# Mutating a nanobody against acetylglutamate kinase

A histidine sits on a helix of acetylglutamate kinase from Rhodospirillales, one turn from a glutamate, offering a binder both a flat ring and a hydrogen-bonding partner. Here we follow a nanobody directed at the surface around it. All structures and binding effects come from computation rather than measurement, so they may be mistaken.

Target sequence: MTDSADRRACHAPTIGDMEEMANEVLKELRETPFSQVVDQLLIRVMDFCDEEIEAEMGLESPYELLGLYSGVSMDKQSLFDMRTQPDMVFLYRRPILDYWCETGEDLRHVVRHVLIHEIGHHLGFSDEDMEAIENS

Starting nanobody: EVQLVESGGGLVQAGGSLRLSCAASGSVGSYELSRWYRQAPGKQRELVASITDFGRTKYVDSVKGRFTISRDNAENTLYLQMNSLKPEDTAVYYCWDLFKGNGYKQYWGQGTQVTVSS

Here is the predicted structure of the unmutated complex.
């Protein structure tokens, strides 16, 4: 009754496709209150979070995590942080595609939502503030 | 410091309803994931329901159609609406929240007793 996963694999966005999409979205976020941080972020797409992250966050399944901001908190930065690596935002391809298929939303909108959510959480934005950014 | 406080537990007859609340106090970051667990006497704690910051919900099979997890982000309060309660739902119910502030941190409530009499 349903199509096999093999027939649909040829049309699924690749890791590279999603990285390209995410970088385009990140550029658009320069026109938002995130402008001060977006140029300092690197995007990395992976199929799933690793097992250490799954355990650390208490996940019941790697499908529960769609993205992750990894970097030094703004309120804990010191003068020596000028030597640190750029902050990273991870996007987890398989959970994102799973959510996309479940909801039927536009994939670009899902990716944008995840990016806004992870960046906003790191910067301490409220859900209301992030919703306003998302709707702009 | 974040603290999770459950309320709304109690004694109820089979077929009845209860609404559990879990209020997060303190200076929180943003919520990522919330869950309700329960632990019956002599049994291990089990997952009952979860809700993500995207609104995606999941339930253990035994409560599907009877329990509803929800969250009011403005009040930082997690809810579990429990309908059509059965004696096997008797347990201590715990909330669990994952917040992002200076990193990700898990928080547990101390639990609220739900007792369903036949």
């Amino acid at each position: 009754m349903t199509d096999s996963a093999d027939r649909r694999a040829c049309h699924a966005p690749t890791i590279g496709d999603m990285e390209e999409m995410a970088n385009e979205v990140l550029k658009e976020l320069r026109e938002t209150p995130f402008s001060q941080v977006v140029d300092q972020l690197l995007i990395r797409v992976m199929d799933f979070c690793d097992e250490e992250i799954e355990a650390e966050m208490g996940l019941e399944s790697p499908y529960e995590l769609l993205g992750l901001y990894s970097g030094v908190s703004m309120d804990k930065q010191s003068l020596f942080d000028m030597r640190t690596q750029p902050d990273m935002v991870f996007l987890y391809r398989r959970p994102i595609l799973d959510y996309w298929c479940e909801t039927g939303e536009d994939l670009r909108h899902v990716v944008r939502h995840v990016l806004i959510h992870e960046i906003g959480h790191h910067l301490g934005f409220s859900d209301e503030d992030m919703e306003a950014i998302e709707n702009s | 410091e974040v603290q999770l406080v459950e309320s709304g537990g109690g004694l109820v007859q089979a077929g009845g309803s209860l609404r559990l609340s879990c209020a997060a106090s303190g200076s929180v970051g943003s919520y990522e994931l919330s869950r309700w667990y329960r632990q019956a006497p002599g049994k291990q704690r089990e997952l009952v329901a979860s809700i993500t910051d995207f609104g995606r919900t999941k339930y253990v099979d035994s409560v599907k159609g009877r329990f509803t997890i929800s969250r009011d982000n403005a009040e930082n309060t997690l809810y579990l609406q429990m309908n059509s309660l059965k004696p096997e739902d008797t347990a201590v119910y715990y909330c669990w929240d994952l917040f992002k502030g200076n990193g990700y941190k898990q928080y547990w409530g101390q639990g609220t007793q739900v007792t369903v009499s036949s």

At the start, CDR1 and CDR3 meet that histidine, target His121. The binder's Phe54 lies against a largely nonpolar patch, while its Arg35 and Arg56 pair with acidic side chains. Each step mutates the current lead, the best design so far, and is compared with it.

## Step 1: Leu33Ser

Under Leu33Ser, predicted binding to the target is worse. Leu33 in CDR1 only grazes target Leu59 and Glu64, yet the serine variant cannot be placed reliably. Such light contact does not explain the loss, though leucine may help shape the loop. Leu33 stays.

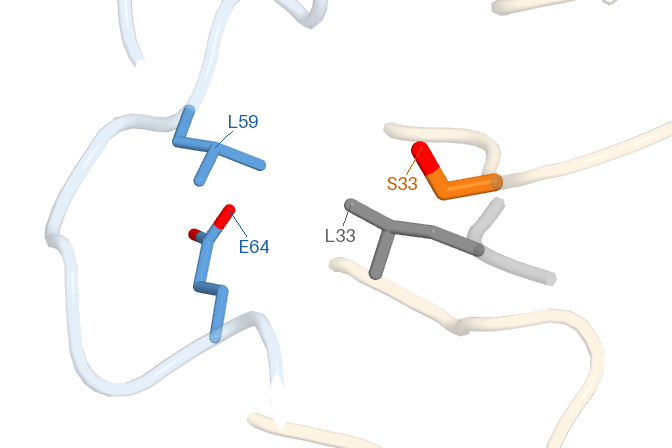
Leu33Ser beside target Leu59 and Glu64, with the old side chain gray, the new one orange and target residues blue. The close-ups each come from a single predicted structure, whose polar contacts are dashed; only those that persist from model to model count as bonds in the text.

## Step 2: Tyr31Asn + Arg56Tyr

When Tyr31Asn + Arg56Tyr is introduced, modelled binding declines sharply. Binder Tyr31 merely brushes target His121, but Arg56 in CDR2 forms salt bridges with target Asp98 and Glu102 and rests against Tyr99. The variant has no dependable binding geometry and is dropped. Losing the positive charge is a likely cause, although the two mutations are not separated.

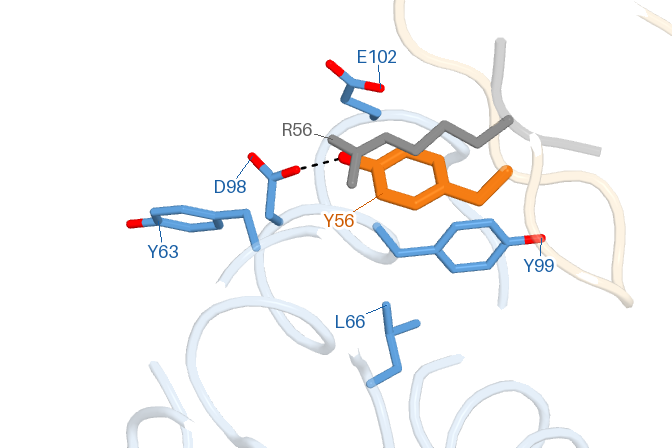
Arg56Tyr among target Tyr63, Leu66, Asp98, Tyr99 and Glu102.

## Step 3: Phe54Trp + Arg56His

By the model's reckoning, the Phe54Trp + Arg56His variant is a far weaker binder than the current lead. Phe54 in CDR2 nestles against target Leu66, His113 and Val114. Tryptophan needs more room there, while a short, mostly neutral histidine is poorly suited to Arg56's salt bridges. Either could matter, as the variant's placement is uncertain. Neither is kept.

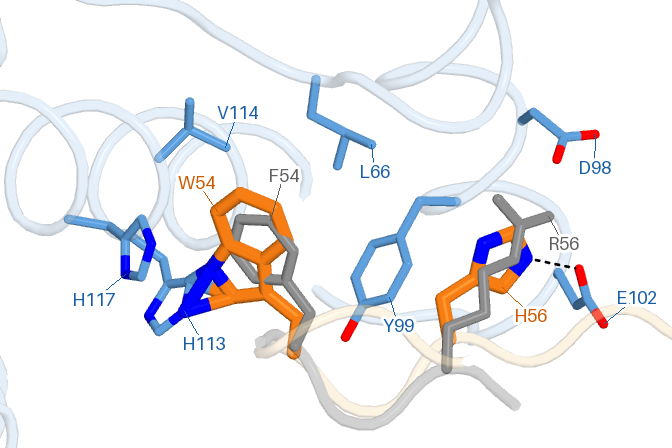
Phe54Trp + Arg56His near target Leu66, Asp98, Glu102, His113 and Val114.

## Step 4: Phe99Leu + Lys100Arg

Under Phe99Leu + Lys100Arg, computed binding is better. In CDR3, position 99 makes no consistent target contact with either side chain. Lys100 leans on target His121, and arginine keeps that contact while adding a hydrogen bond to it and a salt bridge to target Glu118. Binder Glu32 loses its own hydrogen bond to the histidine. Arginine's broad, charged tip plausibly supplies the gain, though Leu99 may contribute indirectly. Both mutations carry forward.

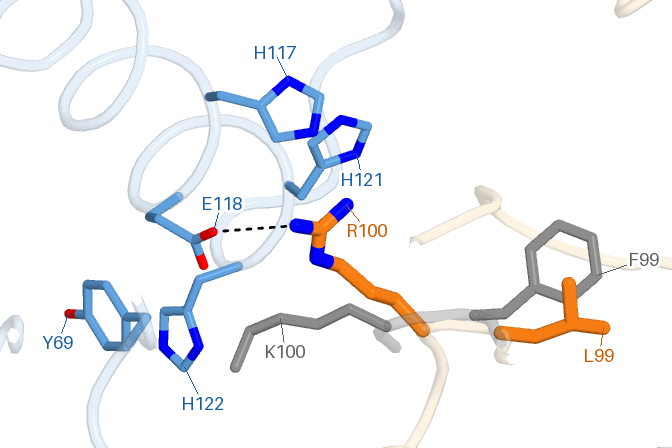
Phe99Leu + Lys100Arg near target His117, Glu118, His121 and His122.

## Step 5: Arg100Tyr + Tyr104Trp

When Arg100Tyr + Tyr104Trp enters the current lead, predicted binding holds roughly steady. Tyr100 gives up arginine's salt bridge and hydrogen bond, lying instead against target His121 and His122. Trp104 retains tyrosine's contacts with target Met57 and Leu68 and also reaches His121, while binder Glu32 meets target Leu65. Extra packing seems to offset the lost polar bonds, and the lead is unchanged.

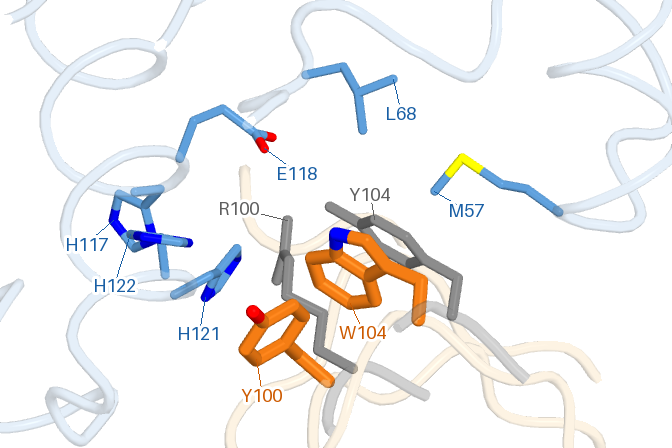
Arg100Tyr + Tyr104Trp with target Met57, Leu68, Glu118, His121 and His122.

## Step 6: Ser50Asn

The model rates the Ser50Asn variant a weaker binder than the current lead. Ser50 in CDR2 is at the fringe of target Glu64, and asparagine forms a hydrogen bond to it. The contacts do not explain the decline, but in general a new hydrogen bond need not repay the cost of stripping water from polar groups. Ser50 stays.

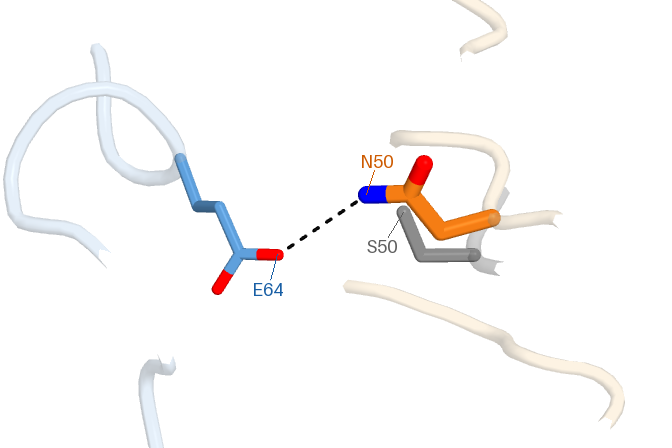
Ser50Asn next to target Glu64.

## Step 7: Asp53Thr + Phe54Trp

Under Asp53Thr + Phe54Trp, binding is expected to be worse. Binder Asp53 hydrogen-bonds to target His117, whereas threonine only skims His117 and His121. Trp54 preserves phenylalanine's contacts and adds packing and a backbone hydrogen bond with target Tyr99. The lost bond at position 53 may outweigh these additions, or the larger ring may fit less comfortably. The pair is set aside.

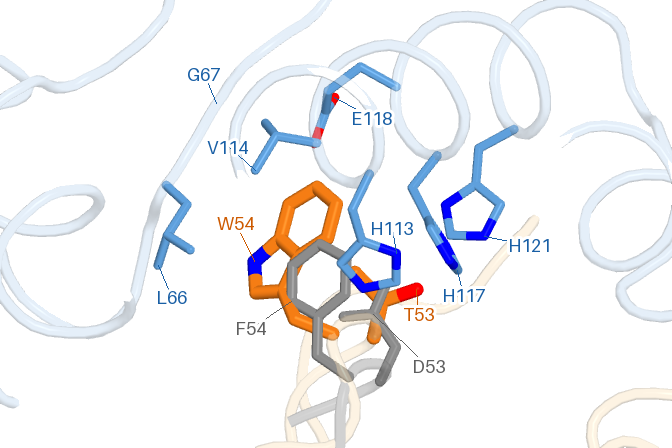
Asp53Thr + Phe54Trp with target Leu66, His113, Val114, His117 and His121.

## Step 8: Phe54His

When Phe54His is introduced, modelled binding declines steeply. The binder's phenyl ring contacts target Leu66, His113, Val114 and His117, and with histidine no trustworthy arrangement emerges. This single mutation isolates position 54: a smaller, polar ring is apparently a poor partner for the leucine and valine in this patch. Phe54 stays.

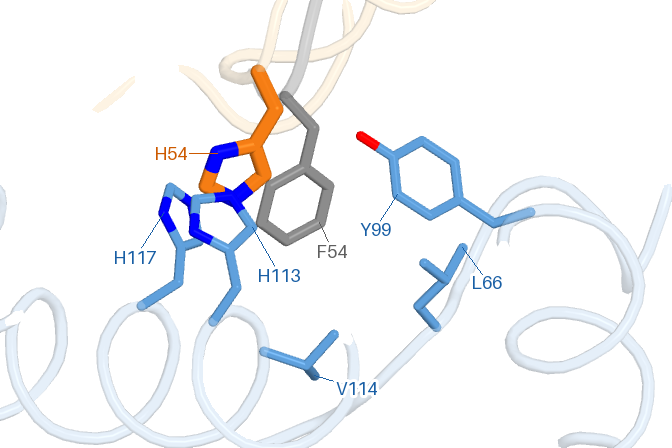
Phe54His, laid onto the earlier design's pose, among target Leu66, Tyr99, His113, Val114 and His117.

## Step 9: Glu32Arg + Arg100Tyr + Tyr104Trp

By the model's reckoning, the Glu32Arg + Arg100Tyr + Tyr104Trp variant is a stronger binder than the current lead. Glu32 in CDR1 holds a negative charge close to target Glu118. Arginine turns that pairing into a salt bridge, hydrogen-bonds to the backbone of target Gly67 and lies along Met57 and Leu65. Binder Tyr100 again trades polar bonds for ring contacts, and Trp104 meets target Met57 and His121.

Step 5 makes the same two CDR3 mutations in the same lead with little effect, so the gain points to Glu32Arg, probably because attraction replaces repulsion. All three carry forward.

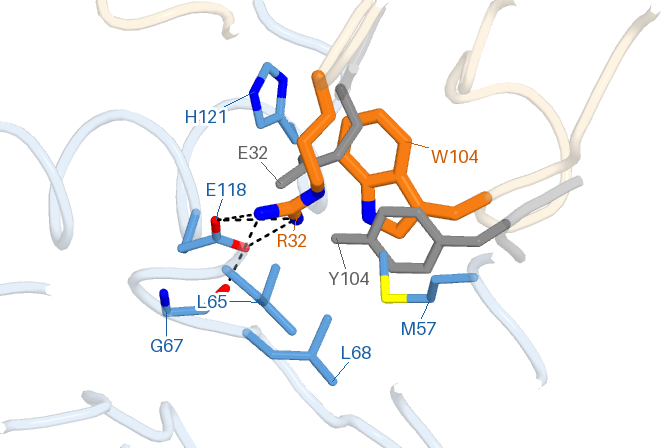
Glu32Arg and Tyr104Trp with target Met57, Leu65, Gly67, Leu68, Glu118 and His121.

## Step 10: Arg35Gln + Ser50Arg

Under Arg35Gln + Ser50Arg, predicted binding is much worse. Binder Arg35 forms a salt bridge with target Glu64, hydrogen-bonds to the Gly58 backbone and rests against Glu60. Glutamine removes that charge, and arginine adds considerable bulk where Ser50 hardly reaches target Glu64. The variant cannot be positioned with confidence, so the cause remains open. Both mutations are dropped.

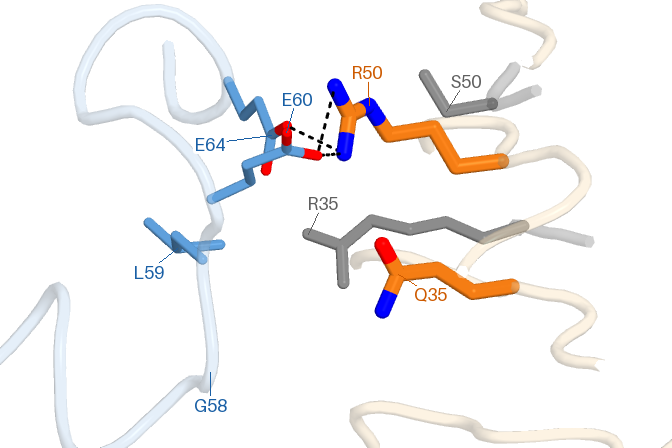
Arg35Gln + Ser50Arg beside target Gly58, Leu59, Glu60 and Glu64.

## Step 11: Tyr100Lys

When Tyr100Lys is introduced, computed binding improves. Tyrosine's packing against target His121 and His122 gives way to a glancing contact with His121, so the contacts do not account for the gain. One possibility is that a positive charge suits this acidic target even without a salt bridge. The lead takes back its original lysine.

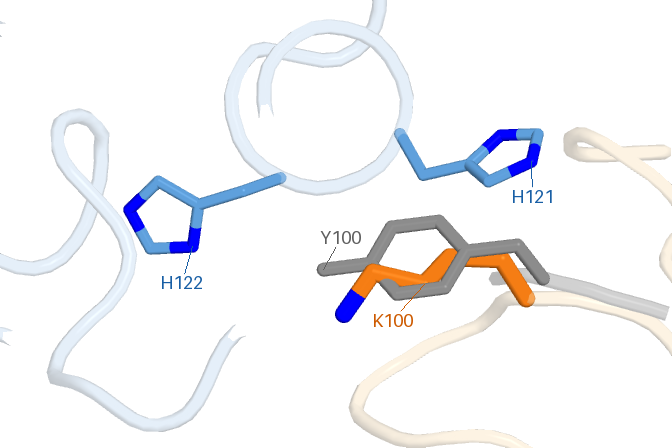
Tyr100Lys beside target His121 and His122.

## Step 12: Ser30Tyr + Thr52Leu

The model judges the Ser30Tyr + Thr52Leu variant a stronger binder than the current lead. Tyr30, like serine, touches target His121, but offers a broader surface. Leu52 reaches target Glu64, where threonine has no lasting contact. Elsewhere, framework Tyr37 and Leu47 settle against target Glu60, while some contacts lapse, including binder Arg56's salt bridge to target Asp98. Fuller packing may explain the net benefit, and both mutations are kept.

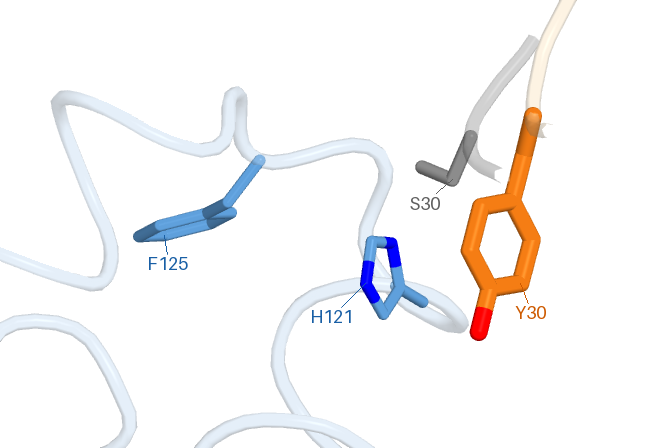
Ser30Tyr with target His121 and Phe125.

## Step 13: Arg32Thr + Gln106His

Under Arg32Thr + Gln106His, modelled binding is worse. Thr32 loses arginine's bonds to target Glu118 and Gly67 and only brushes His121. In CDR3, Gln106 hydrogen-bonds to the backbone of target Ala55 and Glu56, while histidine bonds to that of Glu56 and Met57. The whole nanobody also shifts. The decline fits the value of Arg32 inferred in step 9, although His106 may share responsibility. Neither is kept.

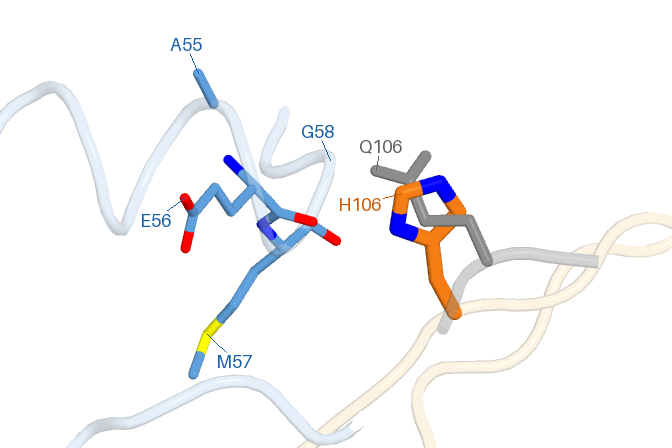
Gln106His alongside target Ala55, Glu56, Met57 and Gly58.

## Step 14: Tyr30Leu + Arg35Leu

When Tyr30Leu + Arg35Leu is introduced, predicted binding falls a long way. Leu30 removes the ring beside target His121, and Leu35 can reproduce neither arginine's salt bridge to target Glu64 nor its hydrogen bond to Gly58. The variant finds no reliable placement and is discarded. As in step 10, losing the charge at position 35 is a suspect, but it is not tested alone.

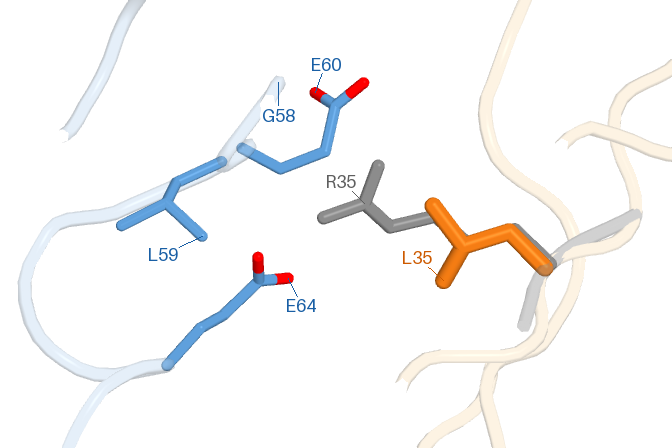
Arg35Leu, laid onto the earlier design's pose, near target Gly58, Leu59, Glu60 and Glu64.

## Step 15: Arg35Lys + Asp53Glu

By the model's reckoning, the Arg35Lys + Asp53Glu variant binds more strongly than the current lead. Lys35 lets go of target Gly58 and Glu60 but keeps the Glu64 salt bridge, suggesting that charge is what matters here. Glu53, one carbon longer than aspartate, contacts target Leu66 and hydrogen-bonds to its backbone, though it remains near the like charge of Glu118. Binder Tyr30 also gains hydrogen bonds to the backbone of target Gly124 and Phe125. The mutations carry forward together, their separate shares unknown.

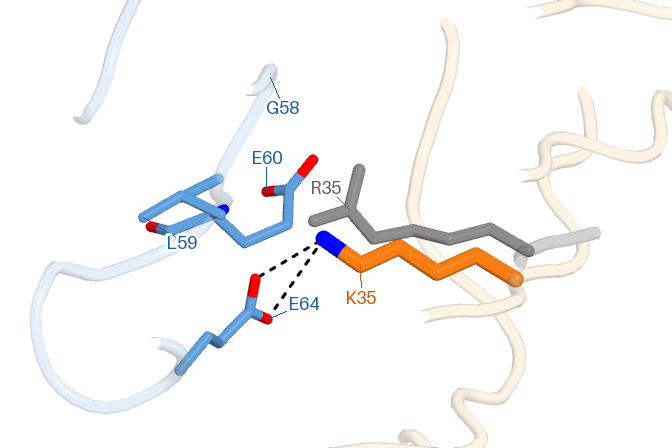
Arg35Lys near target Gly58, Leu59, Glu60 and Glu64.

## Step 16: Tyr30Arg + Leu33Arg

Under Tyr30Arg + Leu33Arg, computed binding is far worse. Arg33 turns leucine's faint contact with target Glu64 into a salt bridge and a backbone hydrogen bond. However, Arg30 forfeits tyrosine's packing and hydrogen bonds, scarcely reaching target Gly124. Binder Arg32 also loses target Gly67 and Glu118, and binder Arg56 loses its bridge to target Glu102. The new bonds appear to cost more established ones, and the lead is unchanged.

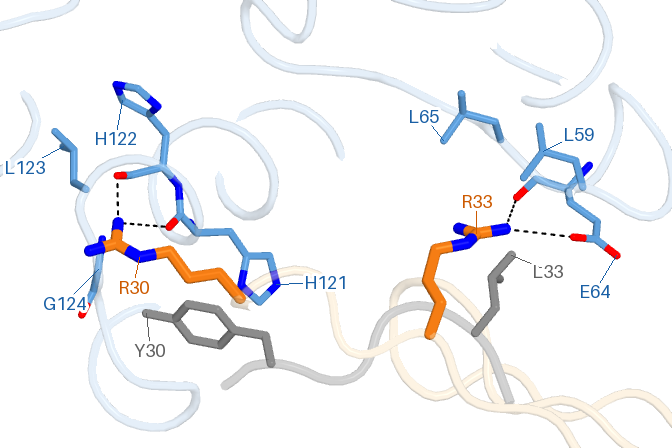
Tyr30Arg + Leu33Arg with target Leu59, Glu64, His121 and Gly124.

## Step 17: Phe54Trp + Arg56Ser

When Phe54Trp + Arg56Ser is introduced, expected binding declines greatly. Trp54 touches the same target residues as phenylalanine. Ser56 still meets target Tyr99, but offers only a hydrogen bond to Glu102 in place of the current lead's salt bridges to Asp98 and Glu102. Binder Glu53 also loses its hydrogen bond to target Leu66. Lost charge pairing is the likelier cause, though tryptophan may contribute. Both are rejected.

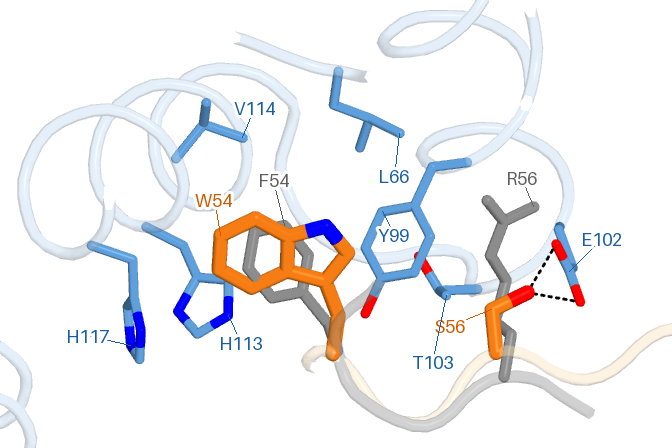
Phe54Trp + Arg56Ser among target Leu66, Tyr99, Glu102, His113, Val114 and His117.

## The final design

The best design is the lead from step 15, predicted to bind far better than the start and with a confidently modelled interface. It carries Ser30Tyr + Glu32Arg + Arg35Lys + Thr52Leu + Asp53Glu + Phe99Leu + Tyr104Trp.

Final nanobody: EVQLVESGGGLVQAGGSLRLSCAASGSVGYYRLSKWYRQAPGKQRELVASILEFGRTKYVDSVKGRFTISRDNAENTLYLQMNSLKPEDTAVYYCWDLLKGNGWKQYWGQGTQVTVSS

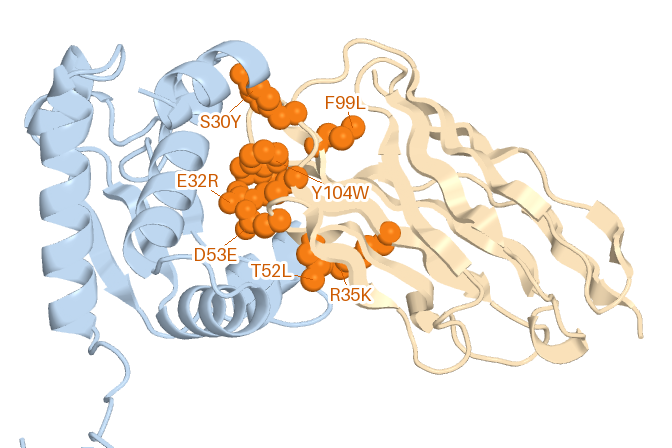
The final complex, with the target pale blue, the binder pale orange and side chains that differ from the start as orange spheres.

## What this target wants from a binder

The predictions favor positive charges matched to particular acids: binder Arg32 for target Glu118, lysine or arginine at 35 for target Glu64, and binder Arg56 for target Asp98 and Glu102. The evidence is cleanest at 32, since 35 and 56 change only alongside other positions.

They also favor phenylalanine at 54, against target Leu66 and Val114. In supporting roles, binder Tyr30 covers target His121 and bonds to the neighbouring backbone, while binder Leu52 and Glu53 reach target Glu64 and Leu66. The binder's Leu98, Trp104 and Gln106 gather around target Met57. At 100, lysine is preferred to tyrosine once Arg32 is present.

The predictions argue against an acid at 32, histidine at 54, serine at 33 and asparagine at 50. Every variant that neutralizes 35 or 56, or puts tryptophan at 54, also fares worse. Added charges and contacts are no guarantee of better predicted binding, especially where they disturb existing salt bridges.